# Side-chain swaps in a minibinder against an Asgard DUF547 protein

The target was a DUF547 domain-containing protein from the Asgard group.

Target sequence: MASQVIDKSVLLSYLKDGKVNYSLLKNDLWLKKNLEKMKNTNVKELTYSEEFAFWLNAYNLLTLQAVCKELEKNPNWKGNLSYFSRIRFFALRRHSIGSKKISLYTLENKILRKKFKDPRIHFAINCASISCPFLPGKLFEADSLETYLEDLTYQFINDQNSVILNEDTLSLNQIFKWYKKDFKEGGGLITFINKYWKGSKIPNNIRIEYLKYDWHINSIS

Starting binder sequence: MTPEERRRLRELERELRRLLKEFQREYYEEYGERFDTDGPHDATFDFADRPEVQEVLEKMRKLL

The two are predicted to dock like this:
Amino acid sequence: MASQVIDKSVLLSYLKDGKVNYSLLKNDLWLKKNLEKMKNTNVKELTYSEEFAFWLNAYNLLTLQAVCKELEKNPNWKGNLSYFSRIRFFALRRHSIGSKKISLYTLENKILRKKFKDPRIHFAINCASISCPFLPGKLFEADSLETYLEDLTYQFINDQNSVILNEDTLSLNQIFKWYKKDFKEGGGLITFINKYWKGSKIPNNIRIEYLKYDWHINSIS
Amino acid sequence: MTPEERRRLRELERELRRLLKEFQREYYEEYGERFDTDGPHDATFDFADRPEVQEVLEKMRKLL
Repeated sequence: MASQVIDKSVLLSYLKDGKVNYSLLKNDLWLKKNLEKMKNTNVKELTYSEEFAFWLNAYNLLTLQAVCKELEKNPNWKGNLSYFSRIRFFALRRHSIGSKKISLYTLENKILRKKFKDPRIHFAINCASISCPFLPGKLFEADSLETYLEDLTYQFINDQNSVILNEDTLSLNQIFKWYKKDFKEGGGLITFINKYWKGSKIPNNIRIEYLKYDWHINSIS
Repeated sequence: MTPEERRRLRELERELRRLLKEFQREYYEEYGERFDTDGPHDATFDFADRPEVQEVLEKMRKLL
């Protein structure tokens, strides 16, 4: 079996306060080499957890690559600020990955959400916006996948920019609204948040509102 | 991309916007709430899967 060792910590080198140094990343062959190795991976030969980790990594690495390409075409690109920019970036752009040719939209919705049905996916993948979950600093691995997903979920839910509890109102990142059907199992959204929430228990009848979502690129300025 | 291809892409984007406005009207009539274009997924999925939308998206993909 050929070595498929991916340096799992390289992403930390490009991160600061949840933002990505795309200028530095585009000059490092690490991203290209990893995606080339993943291009022809036969996912049918992977275990459940290996495939789950593979597709999570695929989403994040392909997103990084797509952003680098947008910035190469237009150094002043500020992110997917319009609906049609998002359609183009996530639905129209296709990627050769895992022996398939698919969009990020298909990868997220037809593979990750459909096959694994795990709400923690939403805290593990990064869409290159300021308001999305921070890009994980290391690649997912099958052996540590469960623990890492728990850690990322805990971090997101307890981030003051994602979940804010005031006396009578719970203000949430919009991903909880967009993907609300993924949080219905196990007692619903408030039960899910309370599993990770480190503050005072949130009452089930609390008023919910949603924070403004900022689609500007998550680049280091 | 040629100037002609850029003009064609802009035409397709205008057609997509027209289809989006129609979808937004239908969505409001059915659910009593505005279709959210800031979010990427559940309602975007319903819009994107429409045959007329898929036809426009495929034409755009051929230009890109």

All structures and binding outcomes here were predicted by a model, and none was measured experimentally.

## The binder's central loop and first helix

The first mutant changed the binder's aspartate 42 to serine and was predicted to be neutral. In the central loop, Asp42 had formed salt bridges with the target's Arg113 and Lys181, whereas serine found no lasting partner. The binder shifted, and its Asp49 gained a hydrogen bond to target Tyr105, perhaps offsetting the loss. The starting sequence remained the working design, the base for the next swap.

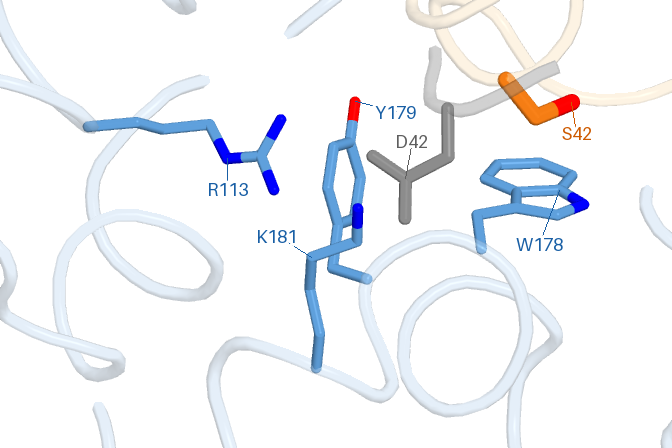
Aspartate 42 to serine, with the old side chain gray, the new one orange, and target Arg113, Trp178, Tyr179 and Lys181 blue. Each close-up shows one of several predicted models, with close polar atoms joined by dashes; the text counts only contacts that most of the models share.

Swapping arginine 18 to alanine, in the first helix, was predicted to be tolerated. Neither side chain kept contact with the target, which probably explains the indifference, although binder Asp42 lost its salt bridge to target Lys181. The swap was not kept.

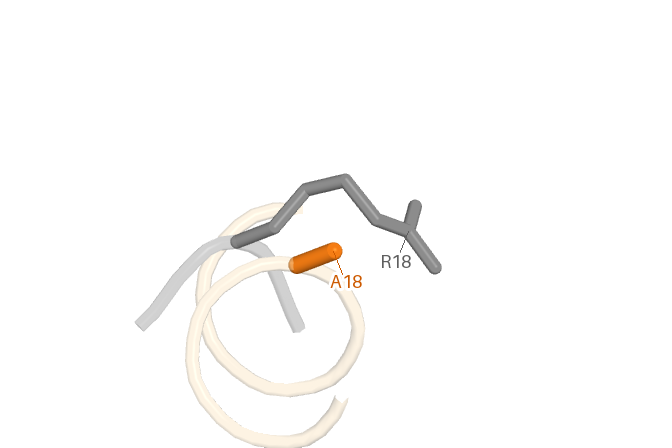
Arginine 18 to alanine, with no target residue near enough to draw.

## The helical faces

Changing phenylalanine 45 to glutamate, in the second helix, brought no predicted gain or loss. The ring had rested against the target's Tyr105, Asn109 and Lys110, while glutamate paired with target Arg113. Binder Asp49 gained a hydrogen bond to Tyr105, but binder Asp42 let go of target Lys181. The trade appeared even, and Phe45 stayed.

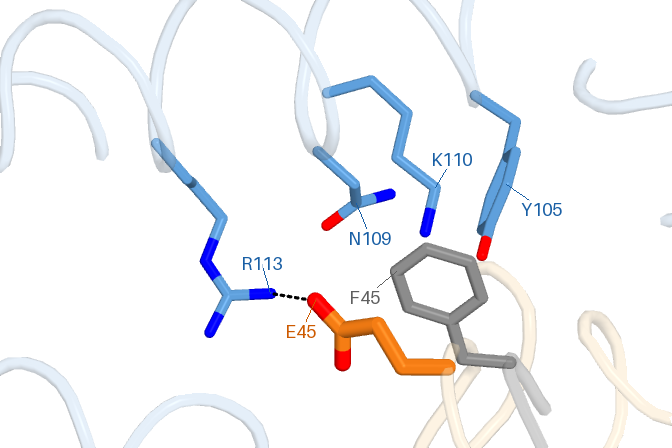
Phenylalanine 45 to glutamate, beside target Tyr105, Asn109, Lys110 and Arg113.

The leucine 20 to methionine mutant was about as likely to bind as the working design, by the model. Both side chains reached from the first helix to the target's Tyr83, suggesting that either hydrophobic group could cover this ring. Leucine was retained.

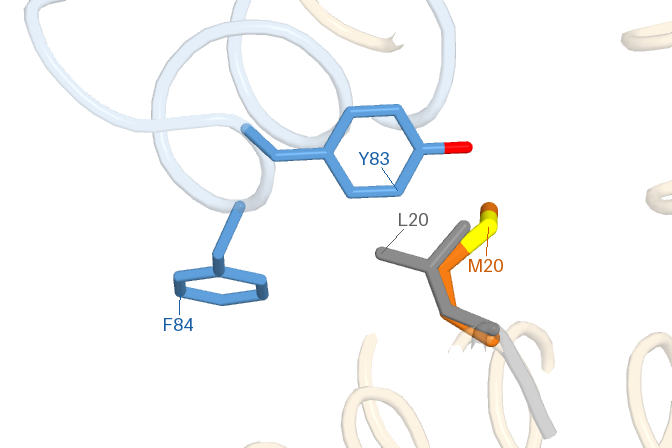
Leucine 20 to methionine, with target Tyr83 and Phe84.

In the third helix, arginine 61 to tyrosine was predicted to be neutral and was set aside. Arginine had hydrogen-bonded to the backbone of target Leu92 while lying against target Arg94, another positive charge. Tyrosine simply leaned on Leu92. Relief from charge repulsion may have balanced the lost hydrogen bond.

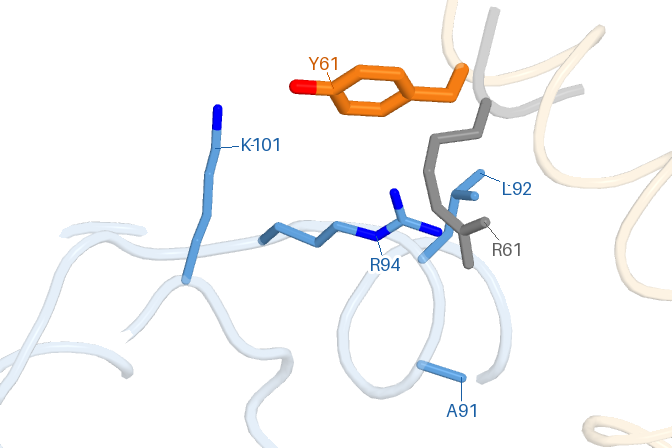
Arginine 61 to tyrosine, near target Ala91, Leu92, Arg94 and Lys101.

## The loop beside the target's Arg86 and Trp215

Swapping aspartate 38 to glutamate left predicted binding about the same. This loop residue bonded through the backbone to target Trp215, and the mutant added a backbone hydrogen bond to target Arg86. The extra bond brought no evident benefit, so the working design stood.

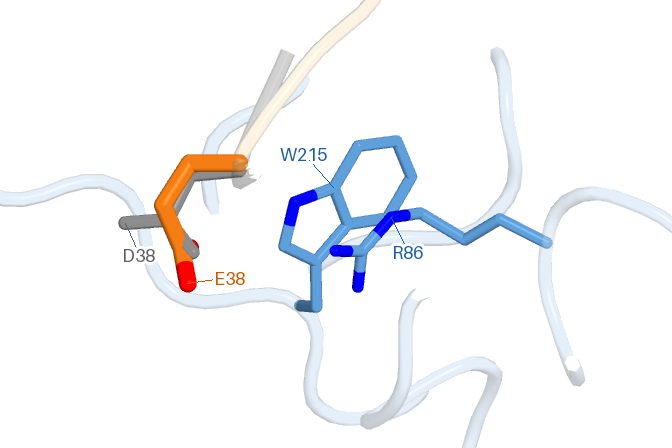
Aspartate 38 to glutamate, with target Arg86 and Trp215.

Proline 40 to isoleucine was predicted to be tolerated, without advantage. Proline had nestled against the target's Trp178 and Trp215. Isoleucine kept Trp215, exchanged Trp178 for target Phe90 and made a backbone hydrogen bond to target Tyr179, while binder Ala48 met target Tyr105. The aromatic patch seemed to accept either nonpolar residue, and proline stayed.

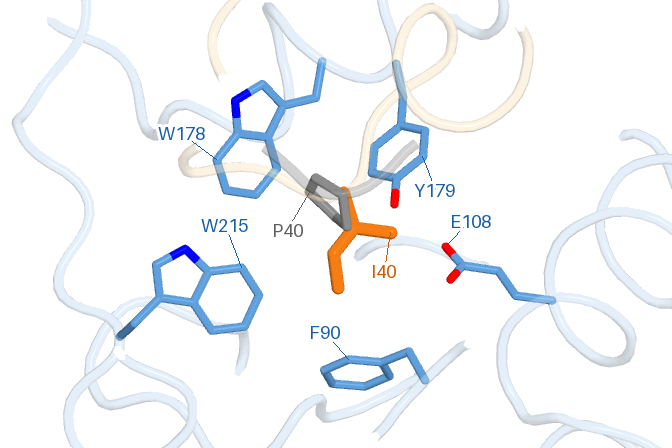
Proline 40 to isoleucine, among target Phe90, Trp178, Tyr179 and Trp215.

With aspartate 38 to alanine, the binder was no more or less likely to bind, by the model. Like glutamate, alanine made backbone hydrogen bonds to the target's Arg86 and Trp215. Together these mutants suggested that the main chain did the work here and the negative charge was dispensable. Neither was carried forward.

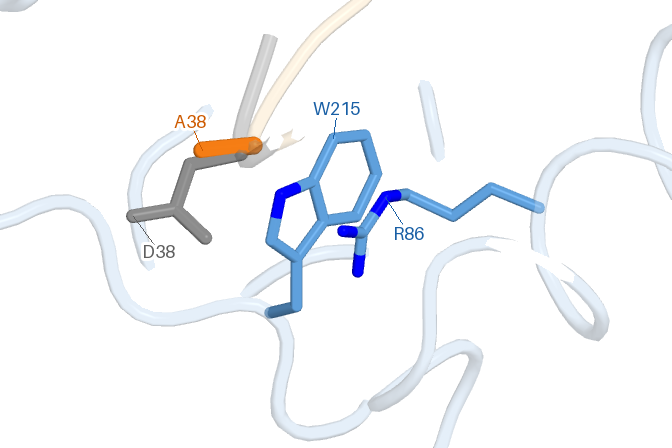
Aspartate 38 to alanine, next to target Arg86 and Trp215.

## Near the target's lysines

The swap of phenylalanine 45 to lysine was predicted to be neutral and was not adopted. Lysine only grazed the target's Tyr105 and Lys110, where the ring had packed, and binder Asp42 lost its salt bridge to target Lys181. Since either charge could replace it, the ring probably contributed little in this setting.

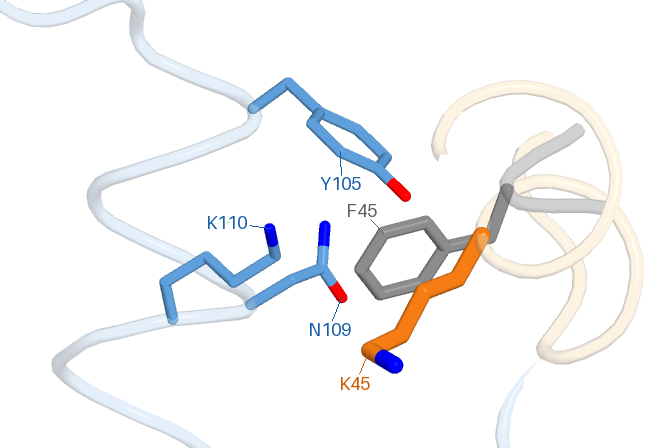
Phenylalanine 45 to lysine, with target Tyr105, Asn109 and Lys110.

Changing aspartate 36 to isoleucine was predicted neither to strengthen nor to weaken binding. The loop gave up its salt bridge to target Lys177, and isoleucine made no persistent contact in return. Salt bridges often yield little net energy because water competes for the charges, which may have applied here. Asp36 remained.

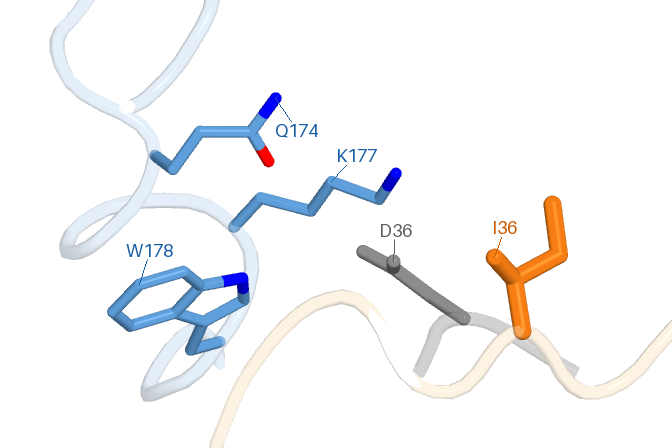
Aspartate 36 to isoleucine, near target Gln174, Lys177 and Trp178.

## Where the loop meets the second helix

The next mutant combined histidine 41 to proline with alanine 48 to isoleucine, and gave a predicted gain. In the loop, His41 had only brushed target Tyr105, and Pro41 lightly touched target Trp178. In the second helix, Ala48 had lacked a steady partner, whereas Ile48 packed against the target's Ile87, Ala91 and Tyr105. Binder Leu20 also reached target Phe84, while binder Asp42 stopped packing against target Lys181.

Isoleucine may have filled a hydrophobic gap, and proline may have stiffened the loop, but neither swap was tested alone, so the credit could not be divided. Both entered the working design.

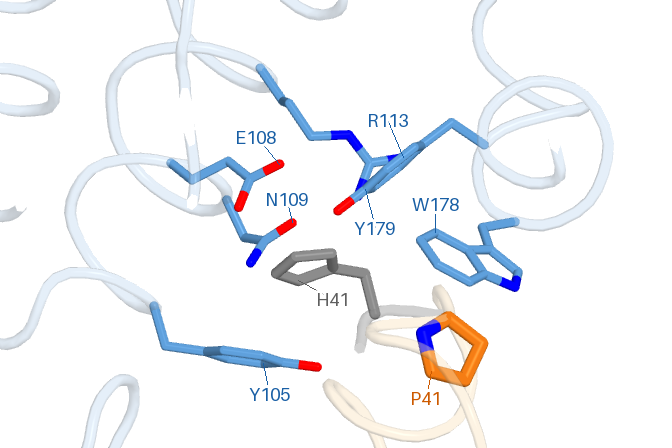
Histidine 41 to proline, with target Tyr105, Glu108, Asn109, Arg113, Trp178 and Tyr179.

On this background, phenylalanine 45 to glutamate was predicted to strengthen binding greatly. Phe45 had lain against the target's Tyr105 and Asn109, with a backbone hydrogen bond to Tyr105. Glutamate stayed against Asn109 and formed a salt bridge with target Lys110. The loop's contacts changed too: binder Asp36 bonded to target Lys177 and Trp178, and binder Gly39 made a backbone hydrogen bond to target Arg86. Binder Phe35 left target Tyr83, and binder Asp42 lost its salt bridge to target Arg113.

The same swap had been neutral when glutamate paired with Arg113. Pro41 and Ile48 plausibly positioned the binder so that the charge met a more useful partner. Glu45 joined the working design.

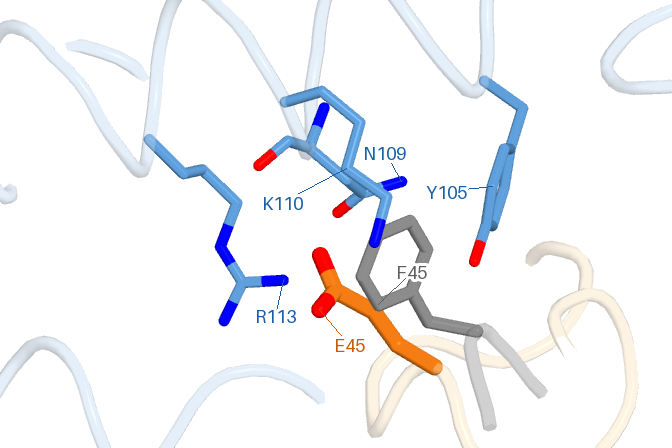
Phenylalanine 45 to glutamate, among target Tyr105, Asn109, Lys110 and Arg113.

Glycine 39 to serine was predicted to be neutral. Serine preserved the backbone hydrogen bond to target Arg86 and added packing against target Trp178, and binder Phe35 returned to target Tyr83. However, binder Asp38 lost its backbone bond to Arg86, and binder Asp42 pressed against the similarly charged target Glu108. These effects may have cancelled, and glycine was kept.

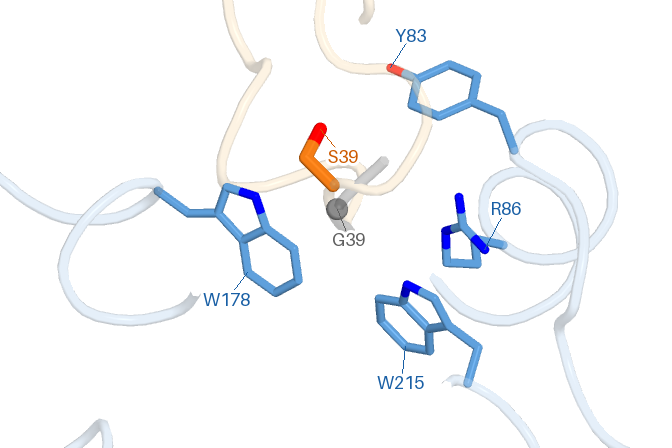
Glycine 39 to serine, with target Tyr83, Arg86, Trp178 and Trp215.

## The third helix and the target's Leu92

Swapping leucine 57 to tryptophan produced a large predicted loss. Leucine had sat against target Leu92, and tryptophan spread across the target's Ile87 and Ala91 as well. Meanwhile binder Leu16 lost Ile87, and binder Ile48 lost Ala91. The bulky ring apparently crowded its neighbours off a surface they already covered, so its own added contacts were a poor guide to the whole interface. The working design kept Leu57.

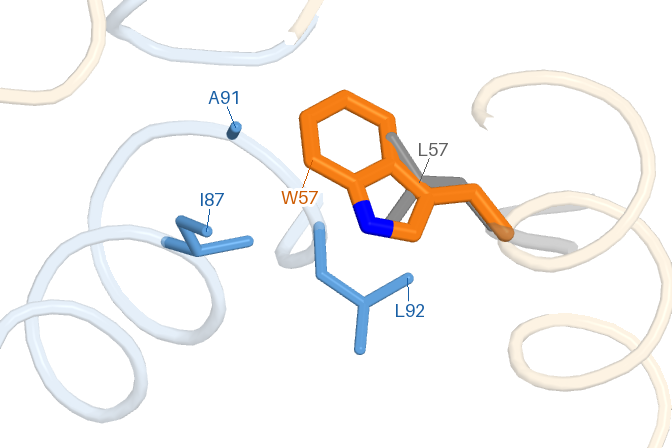
Leucine 57 to tryptophan, beside target Ile87, Ala91 and Leu92.

## The loop beside the target's Glu108

Aspartate 42 to serine, now made alongside Pro41, Glu45 and Ile48, was predicted to be strongly beneficial. Aspartate had by then lost its salt bridges and merely skimmed the target's Tyr83 and Tyr105. Serine tucked against target Glu108, hydrogen-bonded to it and to target Tyr179, and made backbone hydrogen bonds to the target's Asn109 and Arg113. Binder Thr44 gained a hydrogen bond and packing with Tyr83, and binder Glu45 a hydrogen bond to Asn109. Binder Pro40 and Ile48 gave up packing against target Tyr179 and Ala91, respectively.

A small, uncharged hydroxyl can donate a hydrogen bond to a carboxylate that would repel aspartate, which probably let the loop settle against Glu108. In the starting design, the same swap had cost salt bridges and found no such site. This time Ser42 was carried forward.

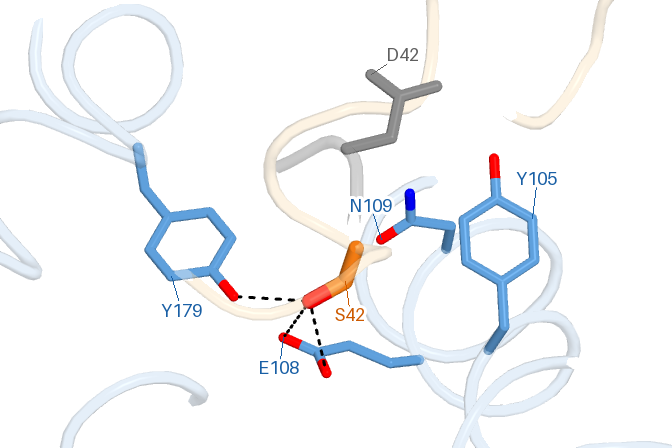
Aspartate 42 to serine, with the old binder laid onto the new pose, near target Tyr105, Glu108, Asn109 and Tyr179.

## The first helix and the target's aromatic rings

The leucine 20 to tyrosine mutant showed no predicted advantage or penalty. Tyrosine covered the target's Tyr83 and Phe84 as leucine had, while binder Glu13 lost its salt bridge to target Arg88. As with methionine, a sizeable nonpolar surface seemed sufficient, and leucine stayed.

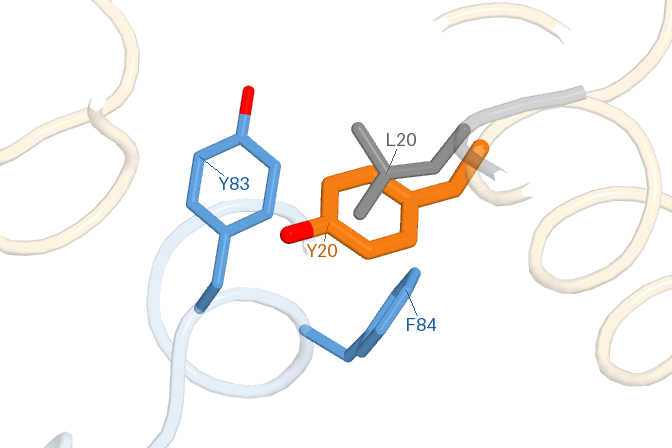
Leucine 20 to tyrosine, against target Tyr83 and Phe84.

## The whole interface

The best design overall carried histidine 41 to proline, aspartate 42 to serine, phenylalanine 45 to glutamate and alanine 48 to isoleucine. By the model, it was far more likely to bind than the start, and its interface was predicted with confidence.

Final binder sequence: MTPEERRRLRELERELRRLLKEFQREYYEEYGERFDTDGPPSATEDFIDRPEVQEVLEKMRKLL

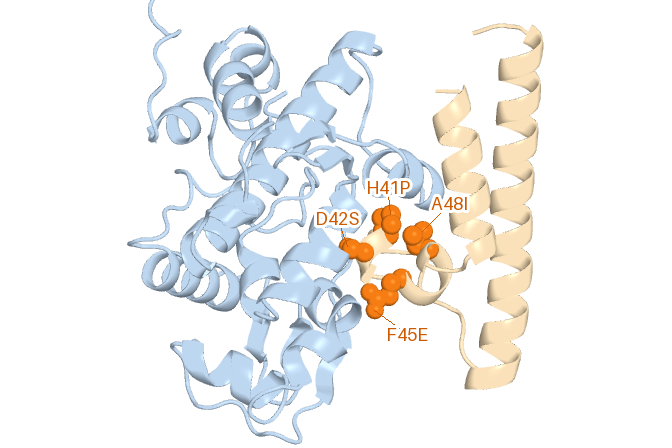
The final complex, with the target pale blue, the binder pale orange and the side chains that differ from the start as orange spheres.

The predictions favored hydrophobic cover for the target's Tyr83, Phe84, Ile87 and Leu92, supplied by binder Leu16, Leu20, Ile48, Leu57, Met60 and Leu64. Position 20 accepted methionine or tyrosine, but tryptophan at 57 was the swap to avoid, apparently because it displaced neighbouring packing.

In the binder's loop, residues 37 to 39 held target Arg86 through backbone hydrogen bonds, and a nonpolar residue at 40 met target Trp215. The model preferred proline at 41 together with isoleucine at 48. With that pair present it favored glutamate over phenylalanine at 45, and then a small hydrogen-bond donor over a negative charge at 42, beside target Glu108. In the final complex, binder Glu45 bonded to the target's Asn109 and Lys181, while binder Asp49 paired with target Lys110. Glu45 and Ser42 had each been neutral in the starting design, so their predicted benefit depended on the residues around them.